# Designing an antibody against an ArsR-family regulator

The target, an ArsR-family DNA-binding transcriptional regulator from Cohaesibacter gelatinilyticus: MDEQMRQQDNADAAFDEDQVKALAALAQNTRLRTFRLLSQAGEQGLVAGVISKDLSVPHNTLSTHLAILTRAGLIRQSKEGRNVRYFVRRDRVQSLVTSLLQDCRKE

The starting antibody Fv: VH: QVQLQESGPGLVKPSETLSLTCTVSGGSMEFYFWSWVRQPPGKGLEWIGYIFDDLSSGYNPSLKSRLTISVDMSKSQFSLTLSSATAADTAVYYCARMPLFFRRRYREYWGQGTLVTVSS VL: DIVMTQSPLSLPVTPGEPASISCRSSQSPDKTFFFAGEAWYLQKPGQSPQLLIYLTKIRASGVPDRFSGSGSGTDFTLKISRVEAEDVGVYYCMQSTFSGVTFGQGTRLEIK

The predicted pose of the binder on its target:
Amino acid sequence: MDEQMRQQDNADAAFDEDQVKALAALAQNTRLRTFRLLSQAGEQGLVAGVISKDLSVPHNTLSTHLAILTRAGLIRQSKEGRNVRYFVRRDRVQSLVTSLLQDCRKE
Amino acid sequence: QVQLQESGPGLVKPSETLSLTCTVSGGSMEFYFWSWVRQPPGKGLEWIGYIFDDLSSGYNPSLKSRLTISVDMSKSQFSLTLSSATAADTAVYYCARMPLFFRRRYREYWGQGTLVTVSS
Amino acid sequence: DIVMTQSPLSLPVTPGEPASISCRSSQSPDKTFFFAGEAWYLQKPGQSPQLLIYLTKIRASGVPDRFSGSGSGTDFTLKISRVEAEDVGVYYCMQSTFSGVTFGQGTRLEIK
């Protein structure tokens, strides 16, 4: 076992941790439904109140879920006056999906 | 062994479409990044773009408006078209299996390159 | 977007002596696109490019241990501890992101 193999193992572990974080953020019913709703809204995005109403989720509970999705890099927020509007990070999602499919490649 | 081979016309008239095909043998195409890279005579490498299955593609911004990359999995081929060719498109064109983000056991393979001259 | 700038562009070297090539990126690698980072390629005369180093410092399969890569932030270096005649060619640094690939201008390594 040489230095090149150790470096590759460390790089793979860091990659795996980030993928796990993103997948874990989606592995909850409310967060997945929030993600889908934001995806449907596209470039328009949605404010938290609209999401709360559409999903019948209390605002405080939804706020926790939005924070988890934001920290995982799957959504972003933008201030609009007194409201906060949320958007899917499409490039991050595409990167995640592509990396999973790349794991399915034949050697 | 995976092998890549470029094919297509070596001479293209100005304003016409430059078209090349890369044939992949000895391996699966599925879930790999397939790239085109070119090199004008005596100059450096210029990345053209990639395709990942029929799912995503990315193009060099300087070429994007004229460029299409496509894949035909049933023929084990991926292709390049570059419309409105000019003399600046004269280059050796390589196809390659090269990663955009590296994973364990990702081997690169390159074709031998084919010269395309854009001239009257 | 990203510009990769190599130095020197021409590198004459006496066989058996070390060589060093620098590469500077206009932007740090975006870590959110995992391990698409910085790489080094060699194009020997009359051949297709071949990968030498990926992820800044990991040697590709079959690459001799006299080649090493390093770097941090926007600055990257390829070193050859003892240059051999077979090392002649043009060396390119490269940075990849999810949106694409950028090569440096190339460094021609020649034997004095």

The site spans two largely helical stretches of the target, roughly Gln4 to Asp18 and Arg89 to Arg105. Antibody residues are marked heavy or light and numbered sequentially along each chain; unmarked residues are the target's. All structures and binding changes are computed, not measured.

## Mutant 1

Problem: Heavy Arg105, in CDR-H3, grazes the target's Arg105. What is the predicted outcome of heavy Arg105→Tyr?

Solution: An improvement, giving a new lead. The tyrosine packs against Gln8, and heavy Arg103 gains a hydrogen bond to Gln19. These contacts may explain the gain in this particular design.

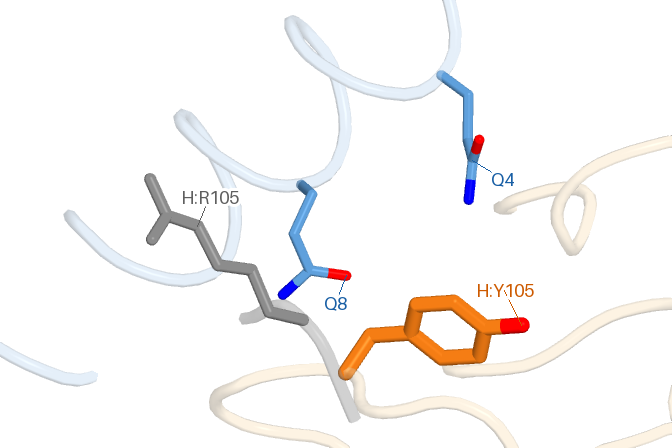
Heavy Arg105→Tyr near Gln4 and Gln8, with the old side chain gray, the new orange and target residues blue. Only one of the repeated predictions is pictured each time, with dashes for its possible hydrogen bonds; some don't hold up in repeat predictions, and the text doesn't count them.

## Mutant 2

Problem: Heavy Ser56, in CDR-H2, has no stable contact; heavy Arg103 forms salt bridges with Asp16 and Asp103. Is binding predicted to be better with heavy Ser56→Phe and Arg103→Tyr?

Solution: Yes, and both are kept. Heavy Phe56 covers Gln94, Val97 and Thr98, while heavy Tyr103 packs on Asp12, Phe15 and Ser99 and hydrogen-bonds to Asp16. Together, the rings seem to outweigh the lost salt bridges.

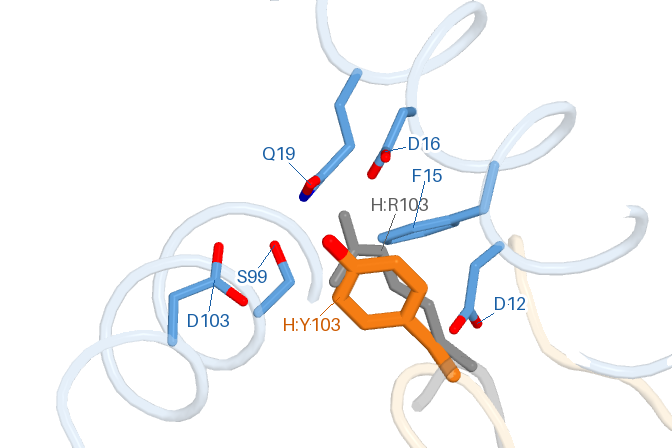
Heavy Arg103→Tyr with Asp12, Phe15, Asp16, Ser99 and Asp103.

## Mutant 3

Problem: Heavy Phe101 brushes Thr98, light Phe34 rests on Phe15, and light Phe35 lacks a steady partner. Would heavy Phe101→Arg with light Phe34→Val and Phe35→Pro be expected to beat the current lead?

Solution: Probably not; it falls far short. No reliable pose emerges, so contacts cannot explain the loss.

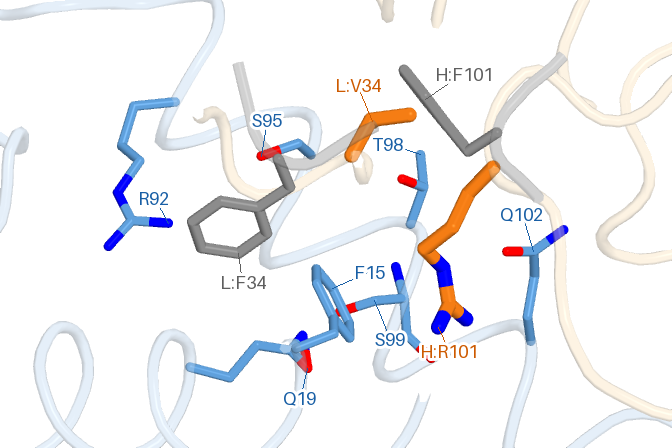
Light Phe34→Val and heavy Phe101→Arg near Phe15, Ser95 and Thr98, overlaid on the earlier pose.

## Mutant 4

Problem: Heavy Phe33, in CDR-H1, packs on Thr98. If we introduce heavy Phe33→Tyr, what happens to predicted binding?

Solution: It increases, and the tyrosine stays. It retains the packing and hydrogen-bonds to Gln94 and Thr98; heavy Tyr50 also bonds to Gln94. The added hydroxyl likely suits these polar neighbors.

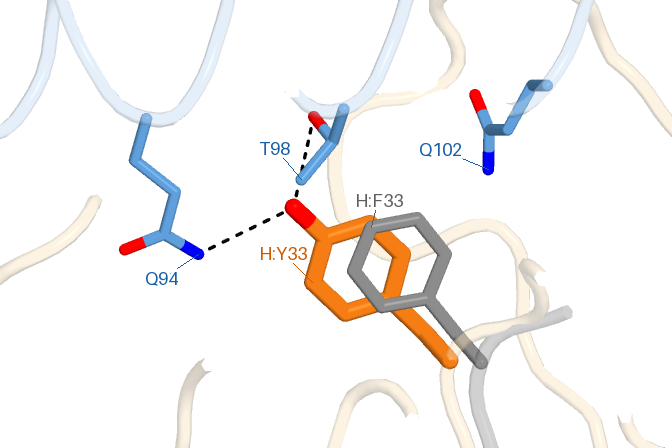
Heavy Phe33→Tyr with Gln94, Thr98 and Gln102.

## Mutant 5

Problem: Heavy Tyr32 lies against the target's Arg105 and hydrogen-bonds to Glu107. Is heavy Tyr32→Arg a predicted gain or loss?

Solution: Seemingly neither, so the lead stands. The arginine forms a salt bridge with Glu107 but sits near the target's positive Arg105. Attraction and repulsion may cancel.

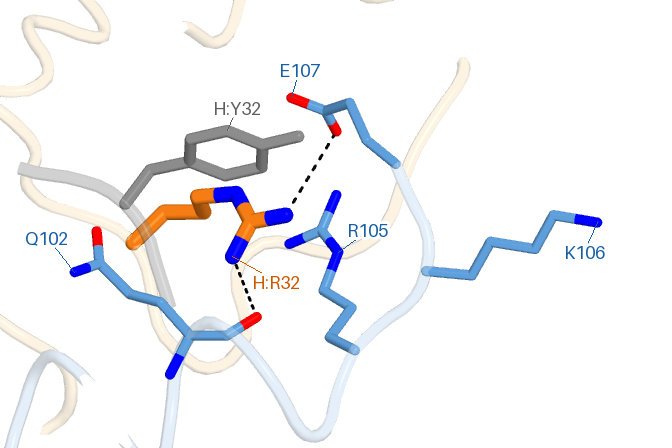
Heavy Tyr32→Arg with the target's Arg105 and Glu107.

## Mutant 6

Problem: Heavy Phe52 packs on Thr98, Leu101 and Gln102; light Thr32 and Tyr54 hydrogen-bond to Arg89 and Gln8, respectively. True or false: heavy Phe52→Trp with light Thr32→Arg and Tyr54→Met weakens predicted binding.

Solution: True, greatly. The tryptophan loses Gln102, both hydrogen bonds vanish, and light Arg32 faces the like-charged Arg89. Any of these could contribute.

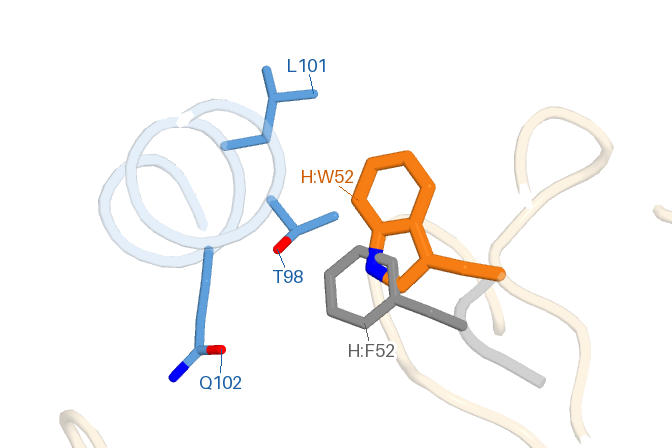
Heavy Phe52→Trp with Thr98, Leu101 and Gln102.

## Mutant 7

Problem: Heavy Phe56 covers Gln94, Val97 and Thr98; light Ile58 meets Gln7. What is the predicted outcome of heavy Phe56→Pro with light Ile58→Phe?

Solution: A large reduction, with no dependable pose to interpret. Proline removes a ring that packed well and might distort CDR-H2, but neither substitution is isolated.

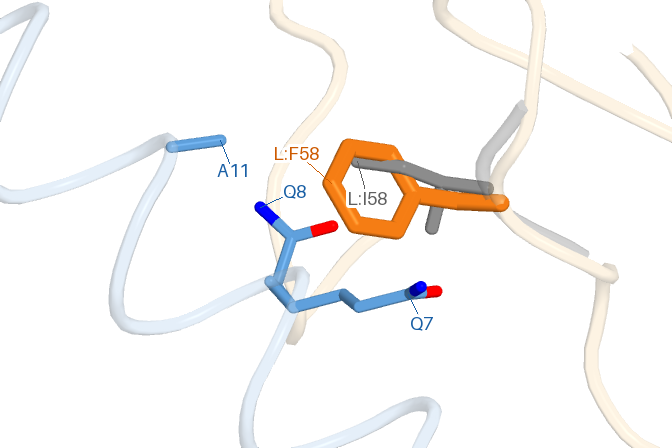
Light Ile58→Phe near Gln7, Gln8 and Ala11, overlaid on the earlier pose.

## Mutant 8

Problem: Heavy Tyr33 bonds to Gln94 and Thr98, heavy Phe102 skims Phe15, and light Phe98 packs on Asp91, Gln94 and Ser95. Is modelled binding better with heavy Tyr33→Pro, heavy Phe102→Asp and light Phe98→Val?

Solution: No, much worse. Proline forfeits both hydrogen bonds, valine reaches only Asp91, and the aspartate, though bonded to Ser99, approaches the negative Asp103. Lost contacts and repulsion probably combine.

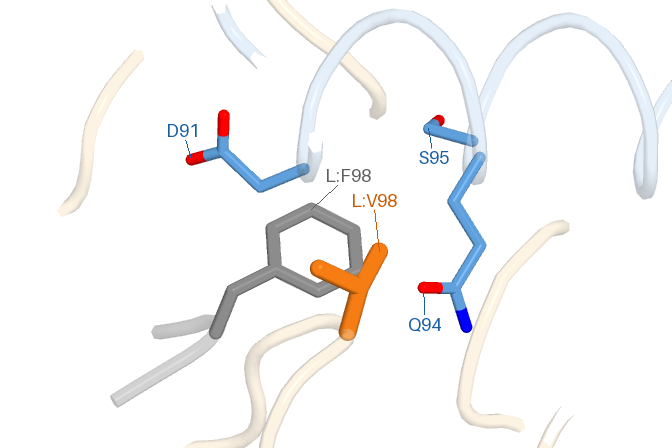
Light Phe98→Val with Asp91, Gln94 and Ser95.

## Mutant 9

Problem: Heavy Tyr105 now only grazes Gln8; heavy Leu100 and light Ser61 have no stable contacts. Would heavy Leu100→Phe, heavy Tyr105→Arg and light Ser61→Met be expected to beat the current lead?

Solution: Most likely, yes; all three carry forward, undoing the first substitution. Neither heavy substitution contacts the target steadily, and the methionine just brushes Gln4. However, heavy Phe101 gains Asp91 and Gln94, and heavy Tyr32 bonds to the target's Arg105, suggesting an indirect benefit through loop positioning.

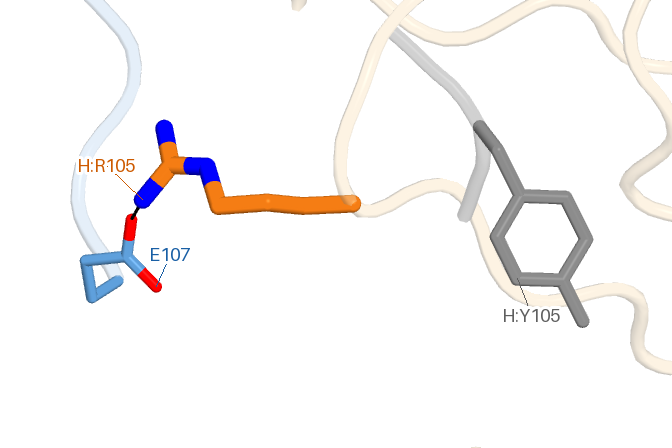
Heavy Tyr105→Arg near Glu107, with the old binder overlaid on the new pose.

## Mutant 10

Problem: Heavy Phe31 packs on the target's Leu101, Gln102 and Arg105, heavy Tyr50 bonds to Gln94, and light Arg59 skims Gln4 and Gln8. With heavy Phe31→Met, heavy Tyr50→Thr and light Arg59→Ala, what happens to predicted binding?

Solution: It decreases sharply. Methionine keeps the same partners and alanine's backbone bonds to Gln8, but threonine cannot reach Gln94. That missing bond is one plausible cause.

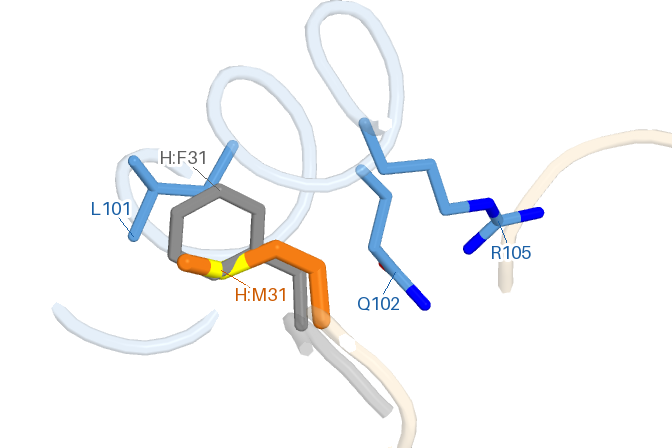
Heavy Phe31→Met with the target's Leu101, Gln102 and Arg105.

## Mutant 11

Problem: Heavy Phe101 packs on Asp91, Gln94 and Ser95, and heavy Phe31 sits as before. Is heavy Phe31→Ser with Phe101→Leu a predicted gain or loss?

Solution: Seemingly a loss. Serine retains its predecessor's partners, but leucine only grazes Ser95, and heavy Phe102 leaves Phe15. Looser CDR-H3 packing may be responsible.

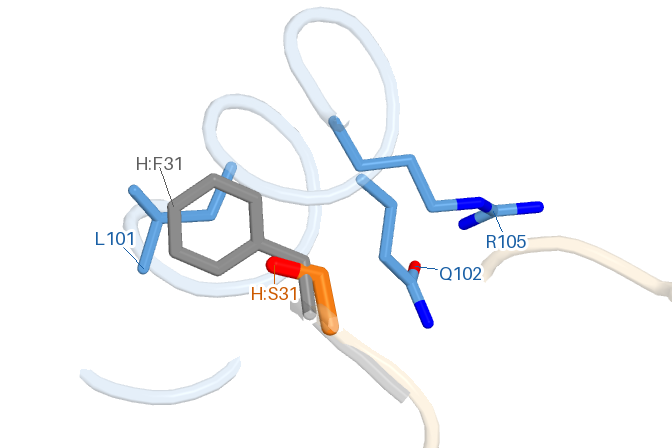
Heavy Phe31→Ser with the target's Leu101, Gln102 and Arg105.

## Mutant 12

Problem: Heavy Phe31 and Phe56 together cover a strip from Gln94 to the target's Arg105. True or false: heavy Phe31→Leu with Phe56→His weakens predicted binding.

Solution: True, by a wide margin. Leucine preserves the packing partners, but histidine keeps only Gln94, and heavy Tyr33 loses both hydrogen bonds. A smaller, more polar ring may suit Val97 poorly.

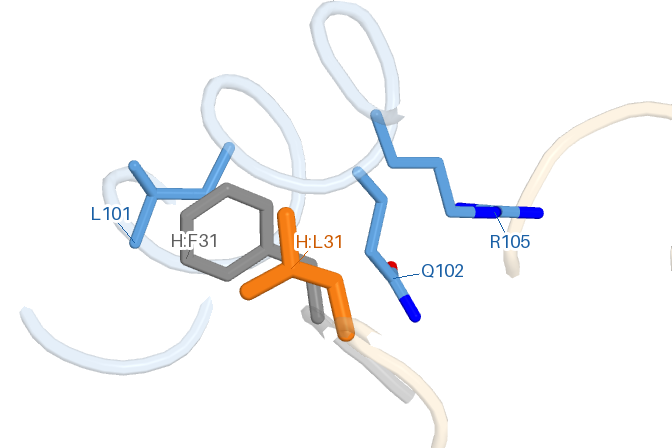
Heavy Phe31→Leu with the target's Leu101, Gln102 and Arg105.

## Mutant 13

Problem: Heavy Phe56 spans Gln94, Val97 and Thr98. What is the predicted outcome of heavy Phe56→Ile alone?

Solution: A reduction. Like histidine, isoleucine touches only Gln94. Being hydrophobic is apparently insufficient here without phenylalanine's reach and flat face.

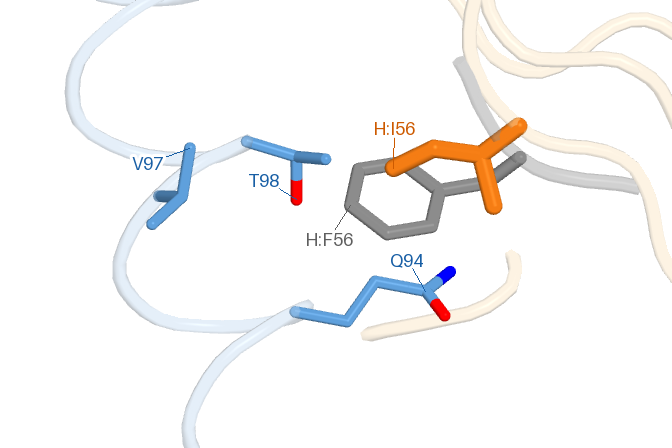
Heavy Phe56→Ile with Gln94, Val97 and Thr98.

## Mutant 14

Problem: Heavy Arg104 forms a salt bridge with Asp12; heavy Arg105 has no steady partner. Is modelled binding better with heavy Arg104→Gly and Arg105→Tyr?

Solution: No, far worse. Glycine offers Asp12 only a backbone hydrogen bond, and the tyrosine finds no stable contact this time. The lost charge pair and a floppier loop are plausible causes.

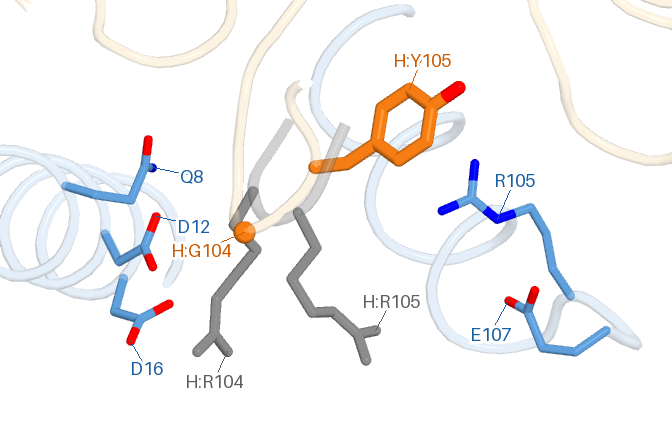
Heavy Arg104→Gly and Arg105→Tyr with Gln8, Asp12 and Asp16.

## Mutant 15

Problem: Heavy Phe102 packs against Phe15. Would heavy Phe102→Leu be expected to beat the current lead?

Solution: Probably not; it falls short. Leucine makes no lasting contact, and its neighbors, heavy Phe101 and Tyr103, shed some of theirs. Ring-to-ring packing may steady the loop.

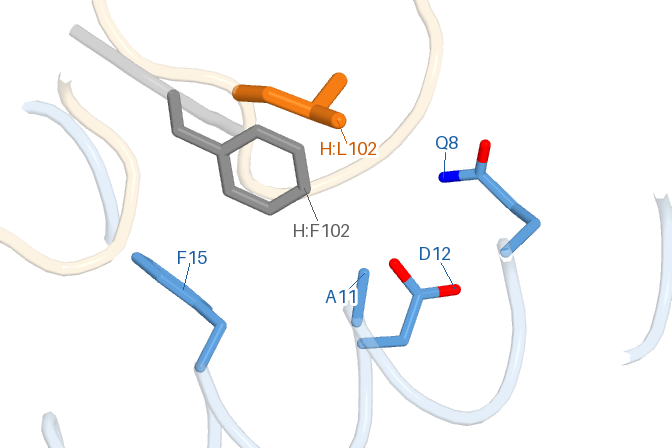
Heavy Phe102→Leu with Ala11, Asp12 and Phe15.

## Mutant 16

Problem: Heavy Phe31 contacts the target's Leu101, Gln102 and Arg105; heavy Tyr103 contacts Phe15, Ser99, Gln102 and Asp103; light Phe98 meets Asp91. With heavy Phe31→Glu, heavy Tyr103→Leu and light Phe98→Asn, what happens to predicted binding?

Solution: It drops steeply. Glutamate loses the target's Arg105 despite their opposite charges, leucine lacks tyrosine's hydrogen bonds to Asp103, and asparagine scarcely reaches Asp91. Removing three rings probably costs too much packing.

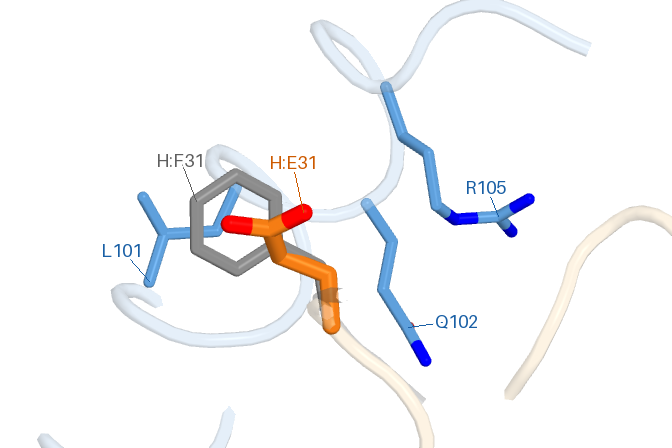
Heavy Phe31→Glu with the target's Leu101, Gln102 and Arg105.

## What this target wants

Mutant 9 is the best design, predicted to bind far better than the start, with a confidently modelled interface. It carries heavy Phe33→Tyr, Ser56→Phe, Leu100→Phe and Arg103→Tyr, plus light Ser61→Met.

Its sequence: VH: QVQLQESGPGLVKPSETLSLTCTVSGGSMEFYYWSWVRQPPGKGLEWIGYIFDDLFSGYNPSLKSRLTISVDMSKSQFSLTLSSATAADTAVYYCARMPFFFYRRYREYWGQGTLVTVSS VL: DIVMTQSPLSLPVTPGEPASISCRSSQSPDKTFFFAGEAWYLQKPGQSPQLLIYLTKIRAMGVPDRFSGSGSGTDFTLKISRVEAEDVGVYYCMQSTFSGVTFGQGTRLEIK

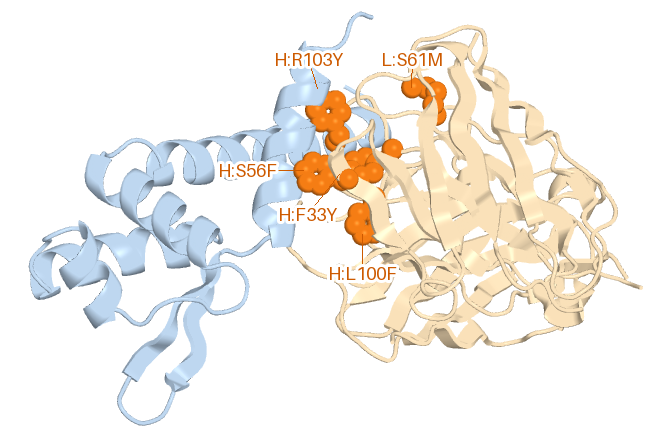
The final complex, target pale blue and binder pale orange, with side chains that differ from the start as orange spheres.

The predictions favor aromatic coverage of the helices, with hydroxyls where polar partners are within reach. Single substitutions give the clearest support: heavy Tyr33 bonding to Gln94 and Thr98, heavy Phe56 covering Val97 and Thr98, and heavy Phe102 against Phe15.

Combined substitutions suggest, less directly, keeping rings at heavy 31, 52 and 101 and light 98, tyrosines at heavy 50 and 103, and heavy Arg104 opposite Asp12. Heavy 32 tolerates tyrosine or arginine, and the preference at heavy 105 seems to depend on its surroundings.

The predictions discourage shrinking the contacting rings, putting proline in these loops, and placing like charges beside Arg89 or Asp103.